The target is a protein adenylyltransferase, or possibly one domain of it: MIYTLDEIKEKTIPIAIKYGVSSMSLFGSYARGEATDESDVDLLINKGEIKGLIDFVDFIHDLEQSLKCNVDVVTTSSHNKKFLEKICKDEVLIYGR

The starting binder is an antibody Fv, with heavy and light variable domains: VH: QVQLQESGPGLVKPSETLSLTCTVSGFIVSKYNLHWVRQAPGKGLEWLGVITRKGLTYYNTPFTSRLTISVDTSKNQFSLKLSSVTAADTAVYYCARTDKNAISHWGQGTLVTVSS VL: EIVLTQSPDFQSVTPKEKVTITCRASQSVIDNLHWYQQKPDQSPKLLIKHATELVSGIPSRFSGSGSGTDFTLTINSLEAEDAATYYCQQTSKYPDTFGQGTKLEIK

In silico complex, binder last:
Amino acid sequence: MIYTLDEIKEKTIPIAIKYGVSSMSLFGSYARGEATDESDVDLLINKGEIKGLIDFVDFIHDLEQSLKCNVDVVTTSSHNKKFLEKICKDEVLIYGR
Amino acid sequence: QVQLQESGPGLVKPSETLSLTCTVSGFIVSKYNLHWVRQAPGKGLEWLGVITRKGLTYYNTPFTSRLTISVDTSKNQFSLKLSSVTAADTAVYYCARTDKNAISHWGQGTLVTVSS
Amino acid sequence: EIVLTQSPDFQSVTPKEKVTITCRASQSVIDNLHWYQQKPDQSPKLLIKHATELVSGIPSRFSGSGSGTDFTLTINSLEAEDAATYYCQQTSKYPDTFGQGTKLEIK
């Protein structure tokens, strides 16, 4: 199944609120309109109130259970600045400011 | 075709470390969440833990101090180490892979007996 | 952790009967509940994922229903090959957990 942007928002925004995420953007194939039924959902987040590895594992797990597909999460605090610059070109904000 | 196969010693002495390797074919280990599940003789299934596609691990509560799950991407294998074993750790051990959150593929299982 | 309680633990059944197995979760797992069949000396086999989705290649006599805390696996016309132990599993929250199992025997 290939999700629409509205379906991704519906499934992911409640989870972002639950974990206190400050902002969340879609990137990758879904953001470019190139997704297939095998595509991951790629999310860039400002982690907000997420504080440790356990919370982060639980956050990703909740997303994957809701979307029933692989979810890749990148934080705005990532040390891979070249990667962050690359994904910001095509990102689509879905939650927060 | 997706296949998983457990390998390792079938007999382990008490207090030693149980070490198993899962050799896979038909998929790349780093692209999937990978699980270990065990079953004591005549008992039900017990989830031990997971290593995620991102290399993060989560271990079931009774095993957090004794269990290590790891991936060797160069060999396309993943492994389990369980330290300080007792007779209670005697079980069939399964490695497993998920598809869309459910465990869709299981190894054949390997019996590990903990005995002096 | 989320405890899954299956009912019954054991059932002796006649071929062609309808069989119902239940799984009750200690808190909501939404639809993140999966059913497995395990025959003696074999690995578990996935039957139903996400409470209701029949896995490709599984006979249509198997079906799943429920959401939240109460789930049911149904075998609509039991065949002799269906004698096995059945497990539910929740994946809603780590650690994953399994029910204690339901053993079906053929009369």

The site is a largely helical surface of the target, bordered by loops and a short strand. It has a hydrophobic patch around Val57, a polar stretch with His61, Glu64 and Gln65, and further charges at Lys68 and Asp72. Antibody residues are marked heavy or light, and numbering runs sequentially along each chain instead of following an antibody scheme. All structures and outcomes here are computed from models of the interface, not measured.

Heavy p.Asn33His, in CDR-H1, raises predicted affinity. Asparagine and histidine both hydrogen-bond to target Glu64, but the histidine ring also packs against it, which plausibly explains the gain. Nearby, heavy Arg53 adds a salt bridge to target Asp40. This mutant becomes the parent sequence, the best design so far and the basis for comparison.

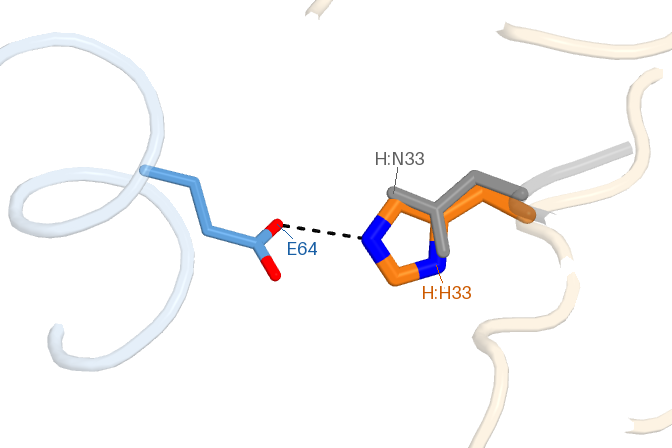
Heavy p.Asn33His beside target Glu64, with the old side chain in gray, the new one in orange and the target in blue. Here and below, any dashes link polar atoms that lie close in one sampled model; the discussion ignores those that don't recur across predictions.

Heavy p.Arg53Ser + light p.Tyr94Lys is predicted to be very harmful. In the parent sequence, heavy Arg53 forms salt bridges with target Asp40, Glu64 and Asp72, while light Tyr94 lies against target Val57 and His61 and hydrogen-bonds to the latter. The mutant cannot be placed reliably on the target, and this pairing does not separate the two effects. Both mutations are dropped.

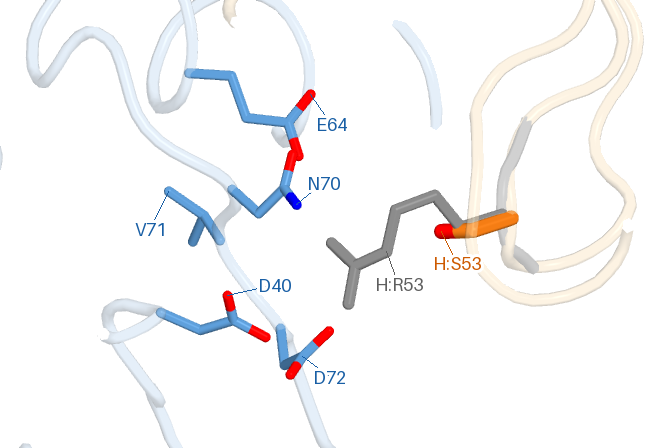
Heavy p.Arg53Ser, laid onto the parent pose, with target Asp40, Glu64, Asn70, Val71 and Asp72.

Heavy p.Thr52Leu + p.Tyr58Arg, both in CDR-H2, is computed to be favorable. The threonine has no lasting contact, whereas leucine reaches target Val57. The tyrosine only grazes target Ile54, Val57 and Asp58, whereas arginine packs against the first two and forms a salt bridge with the third. Heavy Leu56 also gains contact with target Phe56. Better coverage of the hydrophobic patch seems to outweigh a new approach of like charges, light Lys93 and target Lys18. Neither mutation can be credited alone, and both join the parent sequence.

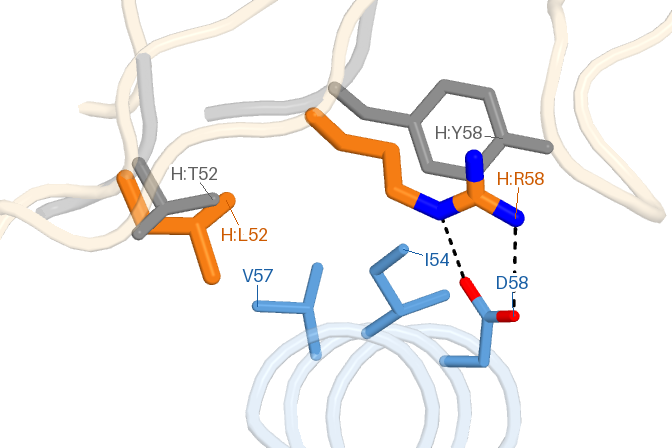
Heavy p.Thr52Leu + p.Tyr58Arg with target Ile54, Val57 and Asp58.

With heavy p.Leu56Arg, predicted affinity falls sharply. The leucine rests on target Phe56 and Val57, and the mutant yields no trustworthy binding arrangement. A charged group is probably costly to bury against these nonpolar side chains, so leucine stays.

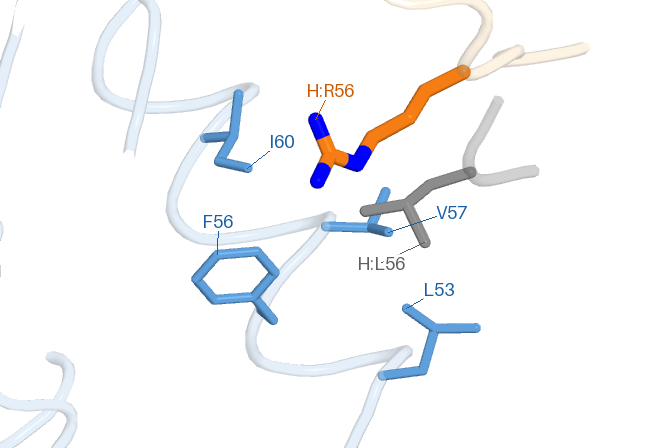
Heavy p.Leu56Arg with target Leu53, Phe56, Val57 and Ile60.

Light p.Thr91Ala, in CDR-L3, is computed to be strongly unfavorable. Its backbone still hydrogen-bonds to target His61, but alanine lacks the hydroxyl that bonds to target Gln65. Heavy Asn101 loses its own hydrogen bond to that glutamine too, suggesting that the threonine supports a small polar network spanning both chains. Threonine is retained.

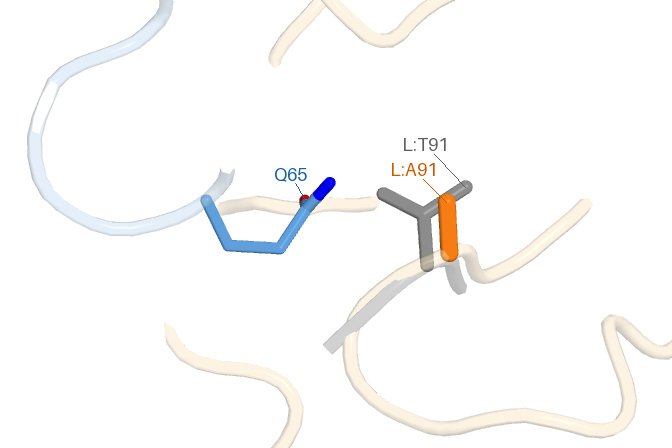
Light p.Thr91Ala beside target Gln65.

Heavy p.Asn101Val, in CDR-H3, is predicted to be helpful. The asparagine hydrogen-bonds to target Gln65 and the backbone of Glu64. Valine gives up these bonds and packs against target Glu64, Lys68 and Cys69, and heavy Lys100 also settles against that cysteine. Even charged side chains have hydrocarbon stems, and covering them may be worth more here than hydrogen bonds that water could also supply. Valine enters the parent sequence.

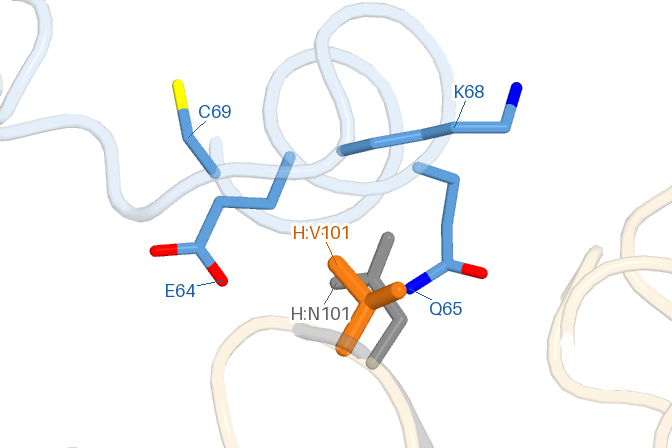
Heavy p.Asn101Val among target Glu64, Gln65, Lys68 and Cys69.

Light p.Ser92Asp lowers predicted affinity. Both side chains only skim target His61, Asp62 and Gln65, and light Lys93 actually gains a salt bridge to target Asp62, so the contacts do not explain the loss. Extra negative charge near an acidic surface is one possible cause. The mutation is discarded.

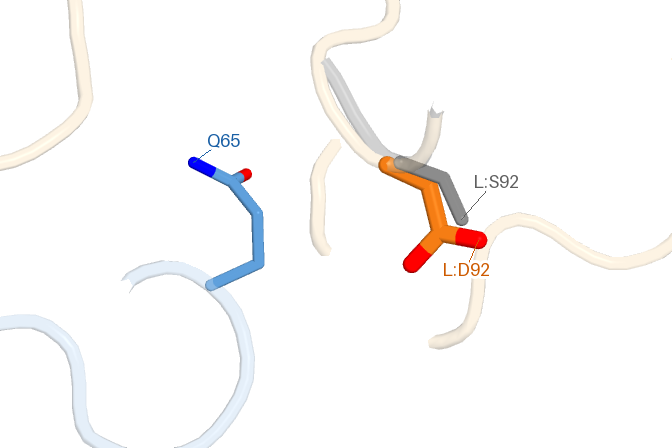
Light p.Ser92Asp near target Gln65.

Heavy p.Arg58Asn is computed to be unfavorable. Asparagine hardly reaches target Val57 and Asp58, so the arginine's salt bridge and its packing against target Ile54 and Val57 disappear. The position appears to reward length combined with positive charge, and arginine remains.

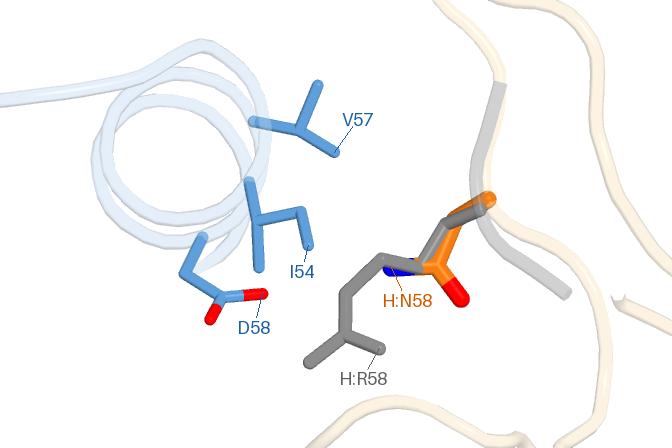
Heavy p.Arg58Asn with target Ile54, Val57 and Asp58.

When heavy p.Arg53Ser is made alone, predicted affinity falls. Serine makes no steady contact in place of the arginine's salt bridges to target Asp40 and Asp72 and its hydrogen bond and packing with Asn70. Heavy Lys100 also loses a hydrogen bond to the backbone of target Asp37. The drop is milder than in the earlier double mutant, hinting that light p.Tyr94Lys adds harm of its own, although the parent sequences differ. Arginine is kept.

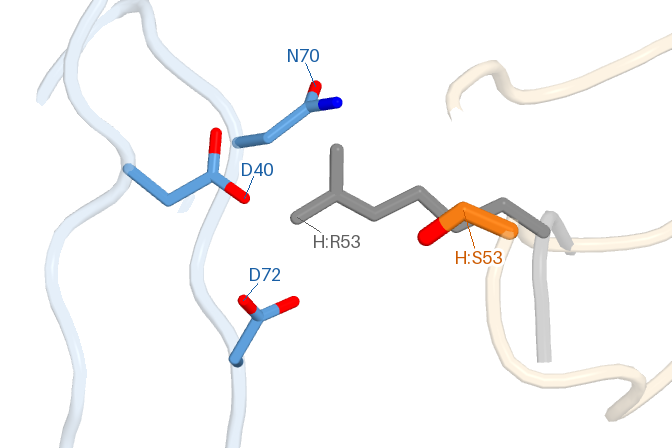
Heavy p.Arg53Ser with target Asp40, Asn70 and Asp72.

Light p.Asp31Gln + p.Asn32Gln, in CDR-L1, brings a large fall in predicted affinity. In the parent sequence, light Asp31 forms a salt bridge with target Lys68, and light Asn32 packs against target Gln65. The mutant's position on the target is too uncertain for its contacts to be read. Lost charge pairing, crowding by longer side chains, or both could be responsible, and neither mutation is carried forward.

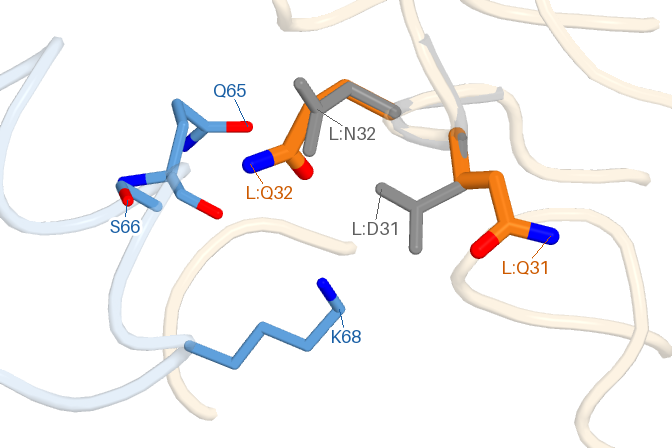
Light p.Asp31Gln + p.Asn32Gln, laid onto the parent pose, with target Gln65, Ser66 and Lys68.

Light p.Thr91Asp is predicted to be harmful. The aspartate hydrogen-bonds to target His61 and Gln65 through its backbone, but the side-chain bond to Gln65 is gone. Heavy Val101 also loses its packing against target Lys68, although the backbone of heavy Lys100 gains a bond to target Asn70. Together with the alanine mutant, this suggests a preference for a small, neutral hydrogen-bonding side chain. The parent sequence stands.

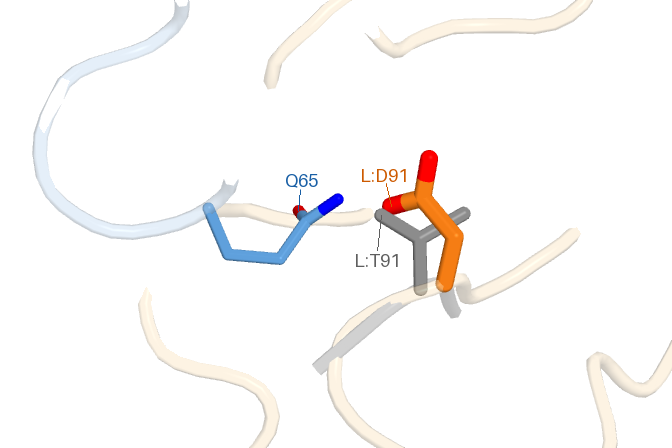
Light p.Thr91Asp beside target Gln65.

Heavy p.His33Gln is computed to be unfavorable. Glutamine preserves the hydrogen bond to target Glu64 but not the packing, and a new bond from heavy Lys54 to the backbone of target Val73 does not compensate. Since asparagine and glutamine both make the hydrogen bond and both trail histidine, the ring is the likely advantage. Histidine stays.

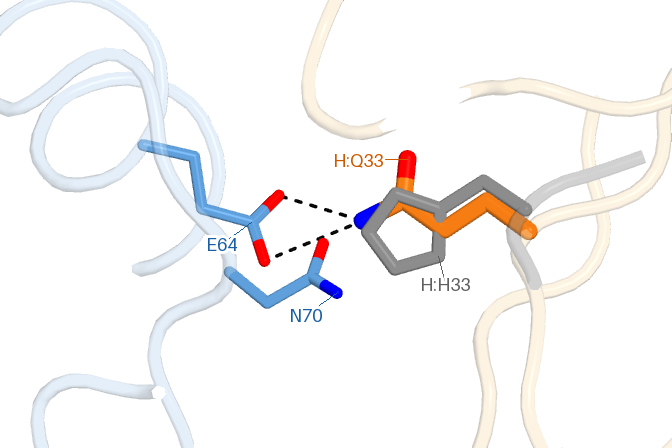
Heavy p.His33Gln with target Glu64 and Asn70.

Heavy p.Leu52Ile is predicted to be harmless, leaving affinity about level. Either isomer packs against target Val57, so the exact branching seems to matter little. Heavy Lys54 picks up contacts with target Phe56, Ile60 and the backbone of Val73, with no clear net benefit. The parent sequence keeps leucine.

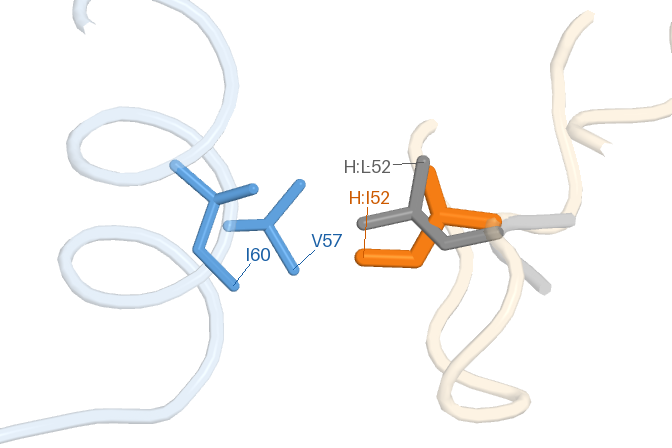
Heavy p.Leu52Ile with target Val57 and Ile60.

With heavy p.Arg58Gly, predicted affinity drops steeply. Glycine offers nothing to target Ile54, Val57 or Asp58, and heavy Lys100 loses its bond to the backbone of target Asp37. The loss exceeds that with asparagine, perhaps because even glancing contact vanishes and the backbone becomes more flexible. The mutant is set aside.

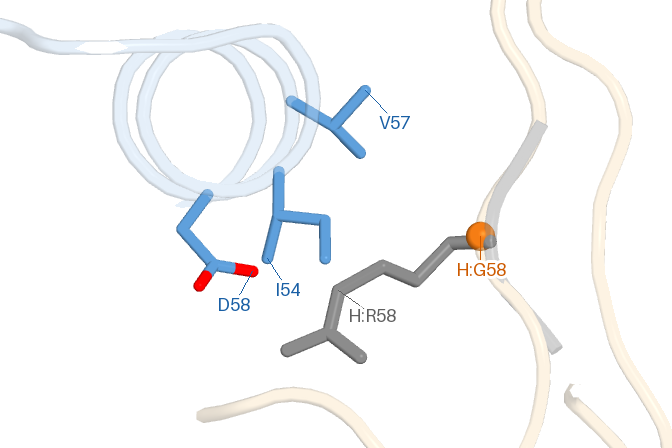
Heavy p.Arg58Gly with target Ile54, Val57 and Asp58.

Heavy p.Ala102Val is computed to be favorable. Neither residue holds a steady contact with the target, so the effect is probably indirect, perhaps through the shape of CDR-H3. The backbone of heavy Lys100 gains a hydrogen bond to target Asn70 and heavy Val101 packs against target Cys69, while light Asn32 loses its packing with target Gln65. The mutation is carried forward.

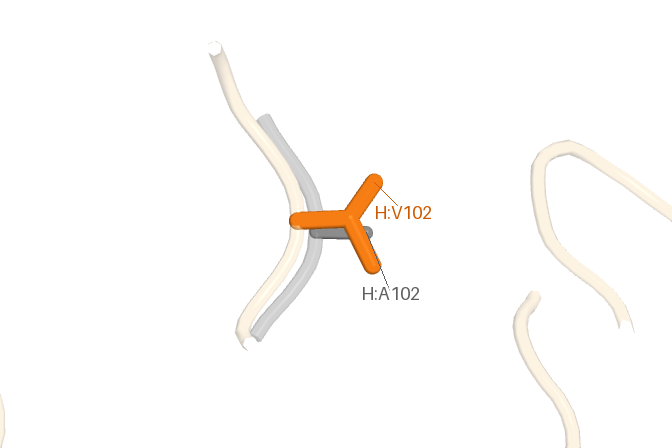
Heavy p.Ala102Val, with no target residue close enough to be drawn.

The best design overall is heavy p.Asn33His + p.Thr52Leu + p.Tyr58Arg + p.Asn101Val + p.Ala102Val, with the light chain unchanged. Its interface is modelled with confidence, and its predicted affinity is far above that of the start.

Its sequence is: VH: QVQLQESGPGLVKPSETLSLTCTVSGFIVSKYHLHWVRQAPGKGLEWLGVILRKGLTRYNTPFTSRLTISVDTSKNQFSLKLSSVTAADTAVYYCARTDKVVISHWGQGTLVTVSS VL: EIVLTQSPDFQSVTPKEKVTITCRASQSVIDNLHWYQQKPDQSPKLLIKHATELVSGIPSRFSGSGSGTDFTLTINSLEAEDAATYYCQQTSKYPDTFGQGTKLEIK

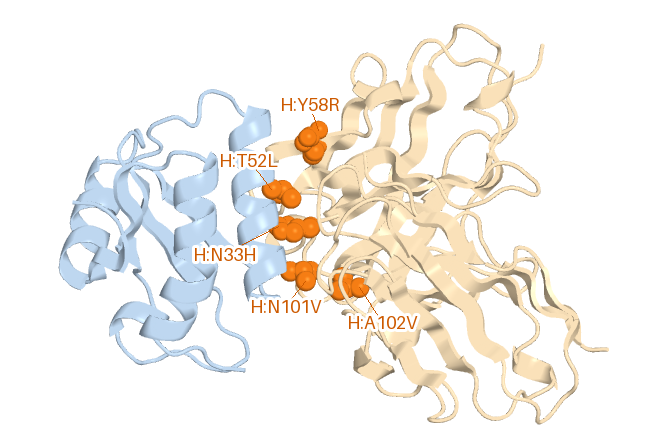
The whole final complex, with the target in pale blue, the binder in pale orange and side chains that differ from the start as orange spheres.

Against this target, the predictions favor a binder that covers the hydrophobic patch and pairs with the charges around it. CDR-H2 does much of this work. It needs aliphatic side chains over target Phe56, Val57 and Ile60, with leucine or isoleucine at heavy 52 and leucine at heavy 56. It also needs long, positive ones, with heavy Arg53 reaching target Asp40 and Asp72 and heavy Arg58 reaching target Asp58.

Around target Glu64, the models reward packing, from a hydrogen-bonding histidine at heavy 33 and a compact valine at heavy 101, apparently supported by valine at heavy 102. On the light chain they favor Thr91 for its hydrogen bond to target Gln65. Light Asp31 opposite target Lys68 and light Tyr94 over target Val57 and His61 also look worth keeping, though each is changed only in a double mutant.

The predictions argue against shortening either arginine, placing positive charge at heavy 56, introducing aspartate at light 91 or 92, and removing the hydroxyl of light Thr91.